Mutating an antibody Fv against a Burkholderiales excisionase

The target is an excisionase from Burkholderiales, or possibly one domain of it. The binder is an antibody Fv. Nothing here is measured: all structures and outcomes are computed predictions.

Target sequence: MSKRVKLLDWAERHFDPVPSLWTLRRLVRDGKIEPKPVKVGKCYYVQEDARPIDHNQRQTLLDRVRARKAA

Starting design: VH: QVQLQQSGPELVRPGVSVKISCKGSGYNFTDYEMHWVKQSHAKSLEWIGVFFTFDDSTNYNQKFKGRATMTVDKSSSTAYMELARLTSEDSAIYYCARSVRIYFGLSGMGYWGQGTSVTVSS VL: DIVLTQSPASLAVSLGQRATISCRASESVIEVFGSPLNWFQQKPGQPPKLLISAASRLQSGVPARFIGSGSGTDFSLNIHPVEEDDTAMYFCQQFLNGRATFGGGTKLEIK

Folding the sequences together gives this model.
Amino acid sequence: MSKRVKLLDWAERHFDPVPSLWTLRRLVRDGKIEPKPVKVGKCYYVQEDARPIDHNQRQTLLDRVRARKAA
Amino acid sequence: QVQLQQSGPELVRPGVSVKISCKGSGYNFTDYEMHWVKQSHAKSLEWIGVFFTFDDSTNYNQKFKGRATMTVDKSSSTAYMELARLTSEDSAIYYCARSVRIYFGLSGMGYWGQGTSVTVSS
Amino acid sequence: DIVLTQSPASLAVSLGQRATISCRASESVIEVFGSPLNWFQQKPGQPPKLLISAASRLQSGVPARFIGSGSGTDFSLNIHPVEEDDTAMYFCQQFLNGRATFGGGTKLEIK
């Protein structure tokens, strides 16, 4: 089980540029982060190896990974 | 059939407060953000703020900080906006607007209430 | 706050012709997943109606003759062909970083 980090810290590892906190809150609400983040106090915490999930973008994500390796 | 029903017109004197209600129906209230928007002229729209019903976060237009207060009652699916220390410049139509999902974290104001007319007269 | 400047303030267009409304932002309106720049139509006595979201995404039930385009600081709404029902006020609106602002509006009249 990987440790949990704050939502913004997690986002800094998965997106460039980093989404706004408001966009990230929408992703949490919409179930687009797996495993689901947990709210502790006023902050969301997420497993550091959690993944953004978009069923309609699955193929595009694979293409981005392949493009990075080819560079 | 998403519907947003706002409270009726208000006629008030300067210096008092007004509290406008916006009852949402036809959807799960905590799944969508609620915005408040002022229209003082036929062509002038000002955003007051957004209430994120999922986690109770708020963000206000700096122009309205300290005068506008947004709250919700989740049990009745009703949003409220209270505006304090009214002047004649606050005479306007006030709208609530529910978000819609656009794409992967993007959002827009897709459903609007009918508007609440506020008239501040001396 | 990001200032949105619409031009022109009003225009009159002949039926069937092209109407072009410009929206210029004081700062770049870009988010990682798209541009949070929206367009609204408002007819007298009615609330605004969302036409275009994310700069170019057509809302359900909106005719394809409404075309949003642009990125960064320069956005436009094109209506072609213009129809009688298009007489209205049009507003651009941005929603970057959880804060919204509106343009000043453009009145479109059909000659």

H: and L: mark the binder's heavy and light chains, each numbered sequentially, and residues without a prefix belong to the target.

The starting design sits across a helical stretch running from W22 to D30. H:E33 forms salt bridges with R26 and R29, while CDR-H2 covers W22 and R25 and reaches K39 and Y44 through H:D55. CDR-H3 meets R26, D30 and K32, and CDR-L1 rests against F15, P17 and P19. Each new design is made from, and compared with, the best so far, called the incumbent.

1. The first design combines H:F54M, H:F104Y, H:S107R and L:F95G. In CDR-H2, H:F54 lies against R29 and Y44. In CDR-H3, H:F104 touches L27, K32 and D54, and H:S107 touches R26, which L:F95 only grazes. In predicted binding, the variant falls far below the incumbent. It finds no reliable pose. An arginine beside R26 could be repelled, but no mutation can be singled out.

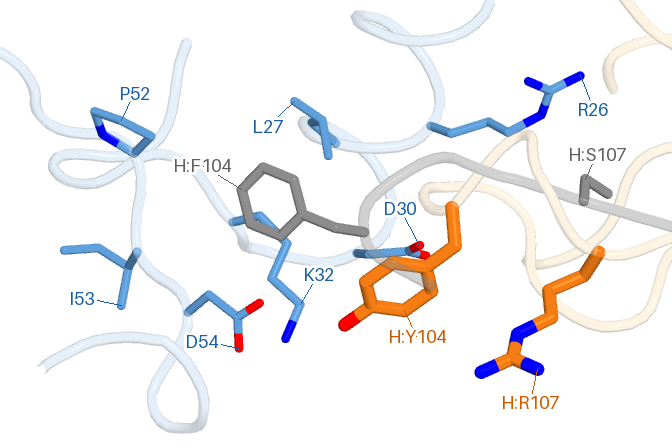
H:F104Y and H:S107R, overlaid on the incumbent's pose near R26, L27, K32 and D54, with old side chains gray, new ones orange and target residues blue. In every panel, a dashed line is a polar contact in that particular model; the text counts only contacts that most of the models share.

2. Next come H:N59F, H:R101Y, L:E31K and L:F95E. H:N59 touches W22, H:R101 pairs with D30, L:E31 hydrogen-bonds to the S20 backbone, and L:F95 brushes R26. The change seems to hurt predicted binding badly, and the placement becomes uncertain. Tyrosine cannot make the D30 salt bridge, and lysine brings positive charge toward an already basic surface; either may contribute.

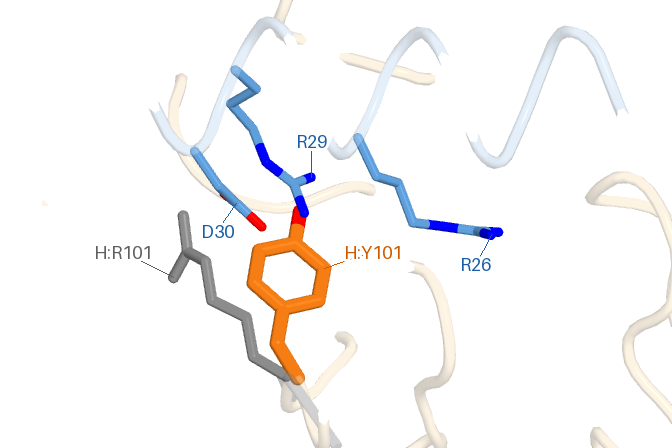
H:R101Y, overlaid on the incumbent's pose beside R26, R29 and D30.

3. Consider H:F104D with H:S107T, both in CDR-H3. The phenylalanine lies against L27, K32 and D54, and the serine against R26. The pair helps predicted binding and is carried forward. H:D104 gives up L27 but forms a salt bridge with K32, while H:T107 stays against R26. The new charge pair plausibly outweighs the repulsion from nearby D54, though the threonine may share the credit.

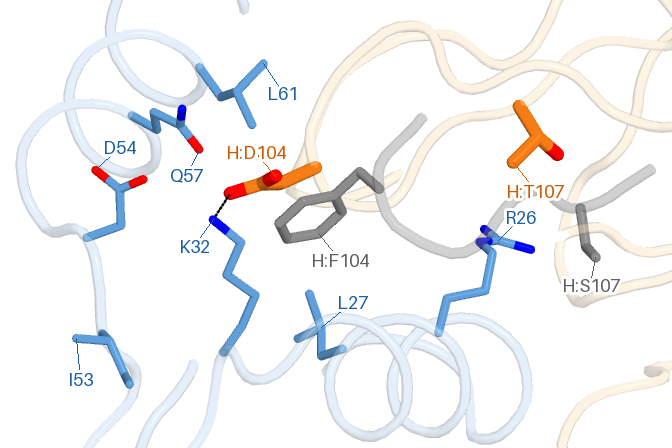
H:F104D and H:S107T, shown with R26, L27, K32 and D54.

4. H:F54N alters a single residue, whose ring in the incumbent rests on R29. The variant is predicted to be much less able to bind, and it has no dependable pose. An aromatic face can lie along an arginine and attract its positive charge, and a small amide is probably a poor substitute.

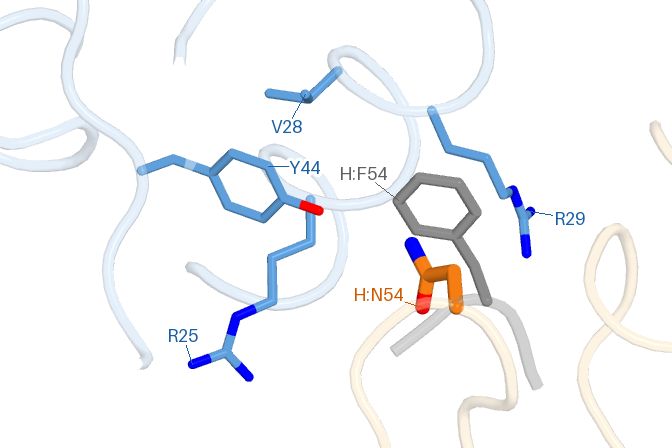
H:F54N, shown with R25, V28, R29 and Y44.

5. This design pairs H:Y32L with H:F52W. H:Y32, in CDR-H1, only skims R29, whereas H:F52, in CDR-H2, sits among W22, R25, R26 and R29. The variant's modelled binding underperforms the incumbent's. H:L32 now leans on R29 and H:W52 keeps the same neighbours, so the contacts do not explain the decline. The larger ring may crowd its site.

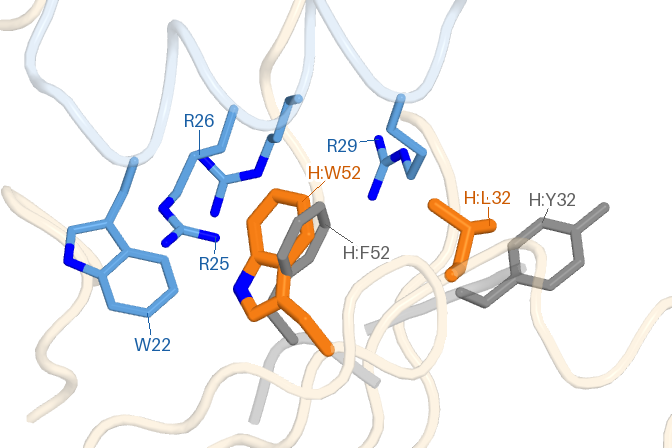
H:F52W and H:Y32L, shown with W22, R25, R26 and R29.

6. H:F52M changes only the ring that sits among W22, R25, R26 and R29. The change seems to help predicted binding, and this design becomes the incumbent. Methionine keeps those partners, while H:E33 now lies against W22 and H:S57 against W22 and R25. A flexible, unbranched side chain probably fits between the tryptophan and the arginines more easily, letting its neighbours settle closer.

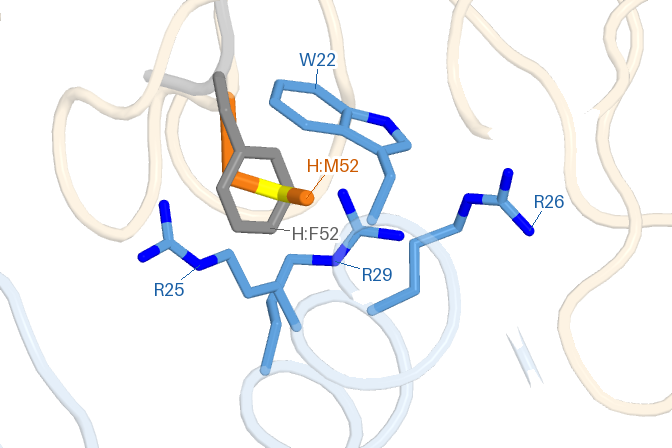
H:F52M, shown with W22, R25, R26 and R29.

7. Take H:R101K, L:V32I, L:R57K and L:N97D together. H:R101 pairs with D30, close to R29. L:V32 touches F15, P17 and P19, L:N97 touches S20, and L:R57 has no lasting partner. Predicted binding improves, and all four are carried forward. H:K101 keeps the salt bridge and lies snugly against D30, L:I32 and L:D97 keep the old partners, and L:K57 remains without one. H:T107 gains a hydrogen bond to R26, while L:F95 leaves W22. Isoleucine may cover the nonpolar patch more fully, and aspartate may suit the basic target, but their effects cannot be separated from the rest.

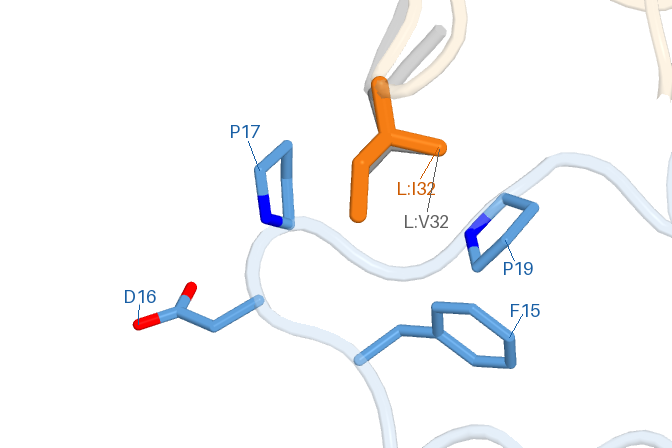
L:V32I, shown with F15, D16, P17 and P19.

8. H:M52L and H:K101G replace the methionine among W22, R25, R26 and R29 and the lysine paired with D30. The variant is expected to be far less able to bind. H:L52 no longer reaches R26, and H:G101 holds no stable contact. H:E33 also loses its packing against R26 and H:D104 its bridge to K32, although H:F54 gains V28 and Y44. Glycine may loosen CDR-H3 as well as removing a charge, and branched leucine may fit less well.

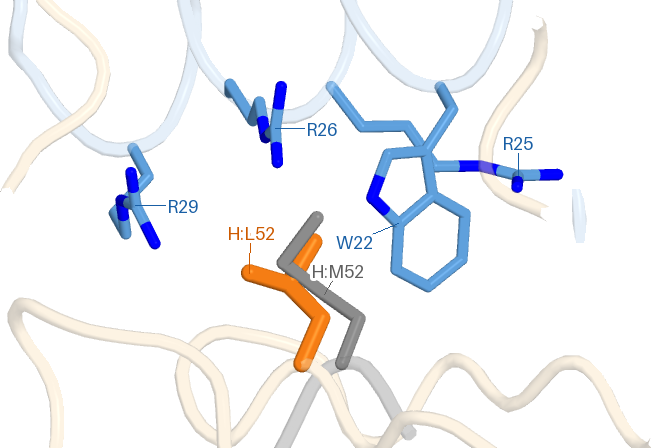
H:M52L, shown with W22, R25, R26 and R29.

9. The mutations here are H:F54W, H:S57F, H:T107V and L:G98S. H:F54 rests on R29, H:S57 touches W22 and R25, H:T107 hydrogen-bonds to R26, and L:G98 is at the fringe of S20 and W22. Computed binding falls well short of the incumbent's. H:W54 reaches R26 and the R25 backbone, H:F57 keeps the serine's partners, and L:S98 hydrogen-bonds to R26. However, H:V107 cannot make the threonine's hydrogen bond, and H:E33 loses its own to W22, along with its packing against R26. The bulkier rings may disturb the centre of the interface despite the added contacts.

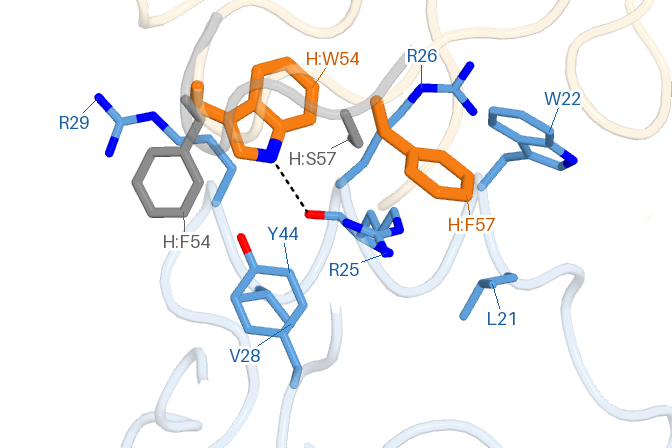
H:F54W and H:S57F, shown with W22, R25, R26, R29 and Y44.

10. H:T58I comes with L:I32M. The threonine is marginally in touch with W22, and the isoleucine covers F15, P17 and P19. The change seems to do little to predicted binding, so the incumbent stays. Both new residues keep the old contacts, and H:S57 gains a hydrogen bond to R25. The patch apparently accepts either nonpolar side chain.

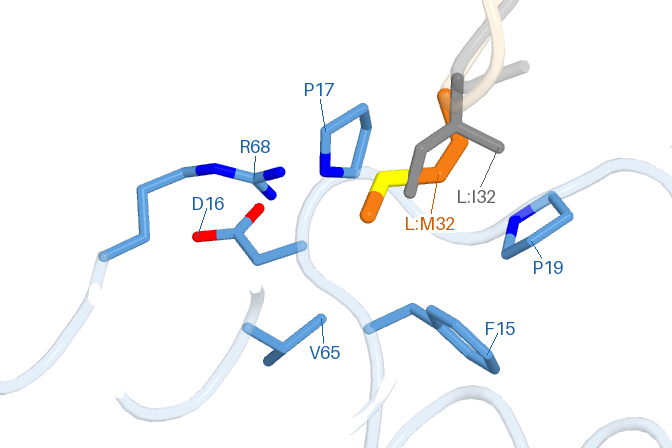
L:I32M, shown with F15, D16, P17 and P19.

11. Now consider H:D31G, H:M52L, H:K101G and H:D104Y. H:D31 hydrogen-bonds to R29 through the backbone, H:M52 sits among W22 and the arginines, and H:K101 and H:D104 pair with D30 and K32. The set greatly hurts predicted binding, and no credible pose emerges. It repeats the mutations of design 8 and also removes the carboxylate facing K32, so the loss of both CDR-H3 salt bridges is a plausible cause.

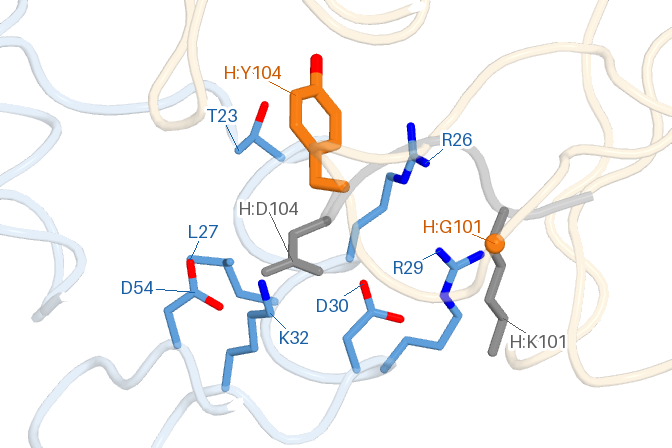
H:D104Y and H:K101G, shown with R26, R29, D30, K32 and D54.

12. This design carries H:S57A, H:N59G, H:G105P and L:F33I. H:S57 and H:N59 flank W22, H:G105 makes a backbone hydrogen bond to R26, and L:F33 spans F15, P19, T23, L27 and R58. The model leaves this variant far less able to bind, without a settled position. Proline could distort CDR-H3 and the smaller side chains could leave gaps, but their shares are unknown.

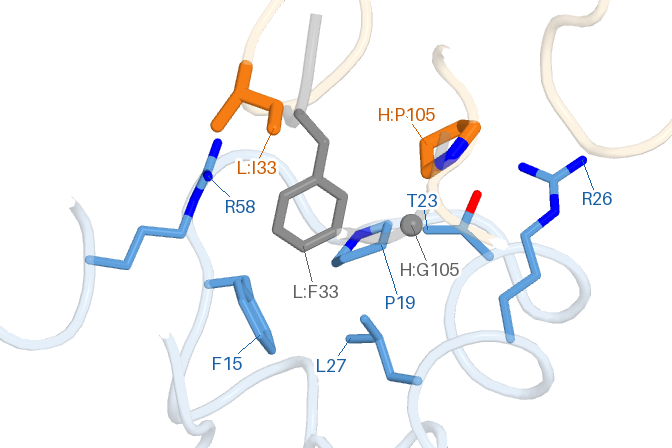
L:F33I and H:G105P, overlaid on the incumbent's pose near F15, P19, T23, R26 and L27.

13. H:D31S joins L:E31L, L:I32A and L:G98R. H:D31 bonds to R29, L:E31 now hydrogen-bonds to T23, L:I32 covers F15, P17 and P19, and L:G98 borders S20 and W22. Predicted binding trails the incumbent's by a wide margin, and the pose is unresolved. Removing acids and adding arginine probably suits this basic surface poorly, and alanine offers the nonpolar patch little cover.

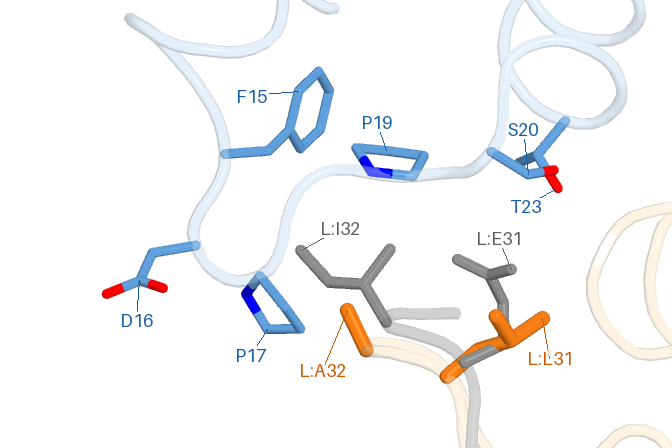
L:E31L and L:I32A, overlaid on the incumbent's pose near F15, P17, P19 and T23.

14. H:K101S and L:E31F replace the lysine paired with D30 and the glutamate hydrogen-bonded to T23. The change seems to hurt predicted binding severely. The pose shifts, with L:F31 lying against P19, T23 and L27 and H:S101 holding no partner. H:E33 loses its hydrogen bond to W22, and H:D55 its backbone bond to K39. The new nonpolar contacts apparently do not make up for the lost polar ones.

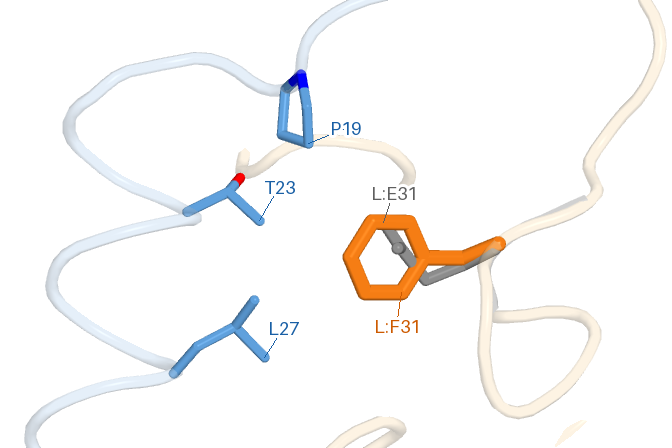
L:E31F, with the incumbent overlaid on the new pose beside P19, T23 and L27.

15. Take H:E33Q with H:F54L. H:E33 bridges R26 and R29 and hydrogen-bonds to W22, while H:F54 rests on R29. The pair sharply lowers predicted binding and yields no trustworthy pose. R29 is deprived of both a countercharge and an aromatic neighbour, and either loss might suffice.

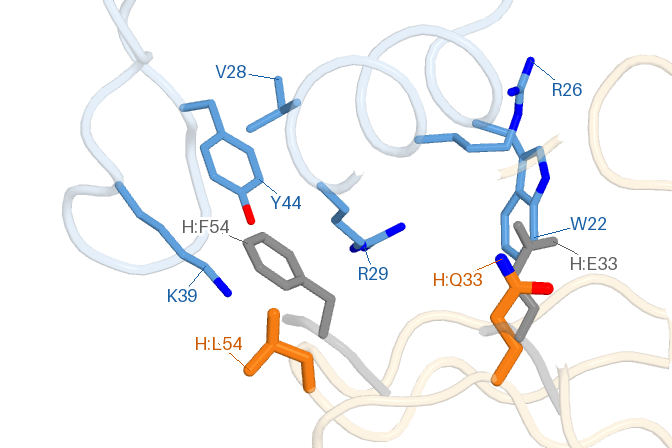
H:E33Q and H:F54L, shown with W22, R26, R29 and Y44.

16. H:E33Q is tested alone, replacing the CDR-H1 glutamate that engages W22, R26 and R29. The variant is predicted to be much less able to bind, and again cannot be placed with confidence. Glutamine has nearly the same shape and can still hydrogen-bond, so the negative charge between the arginines is very likely what matters.

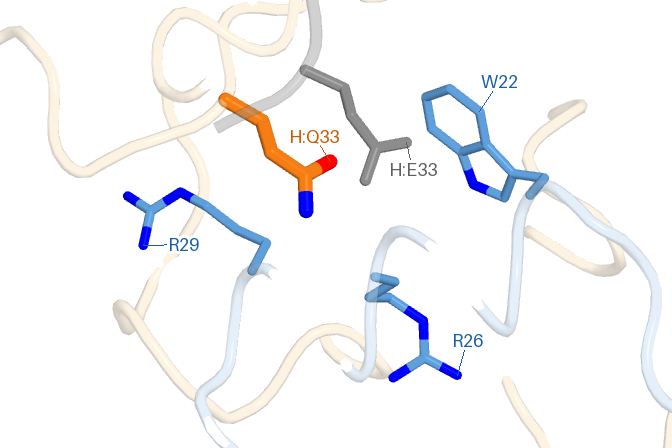
H:E33Q, shown with W22, R26 and R29.

The best overall is design 7, which carries H:F52M, H:R101K, H:F104D, H:S107T, L:V32I, L:R57K and L:N97D. Its modelled interface is confident, and its predicted binding is far better than the starting design's.

Final design: VH: QVQLQQSGPELVRPGVSVKISCKGSGYNFTDYEMHWVKQSHAKSLEWIGVFMTFDDSTNYNQKFKGRATMTVDKSSSTAYMELARLTSEDSAIYYCARSVKIYDGLTGMGYWGQGTSVTVSS VL: DIVLTQSPASLAVSLGQRATISCRASESVIEIFGSPLNWFQQKPGQPPKLLISAASKLQSGVPARFIGSGSGTDFSLNIHPVEEDDTAMYFCQQFLDGRATFGGGTKLEIK

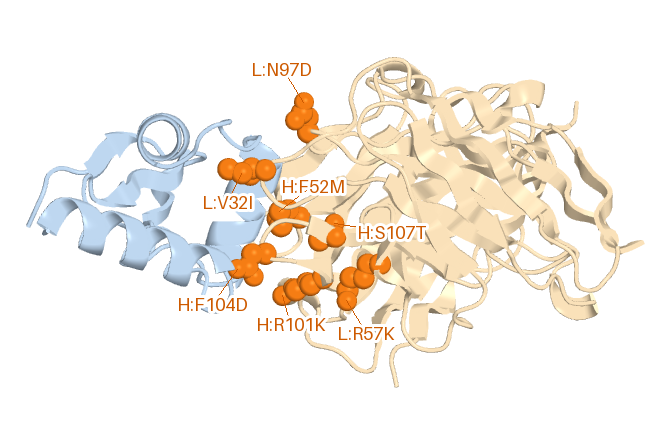
The final complex, with the target pale blue, the binder pale orange and the side chains that differ from the start as orange spheres.

Against this target, the predictions favor matched charges around a closely fitted centre. Single mutations give the clearest evidence: a carboxylate at H:33 for R26 and R29, phenylalanine at H:54 against R29, and flexible methionine at H:52 beside W22.

Combined mutations support the rest less directly. They favor a positive side chain at H:101 for D30, aspartate at H:104 for K32, and threonine at H:107 and glycine at H:105 for hydrogen bonds to R26. In the light chain, they favor glutamate at L:31 for T23, isoleucine or methionine at L:32, and phenylalanine at L:33 over the F15 and P19 patch. H:D55 holds K39 and Y44, but is never varied.

The predictions argue against neutralising these charges, adding positive charge near the target's arginines, or placing bulkier rings in CDR-H2. New contacts appear to be worth little when they come at the cost of the central salt bridges and hydrogen bonds.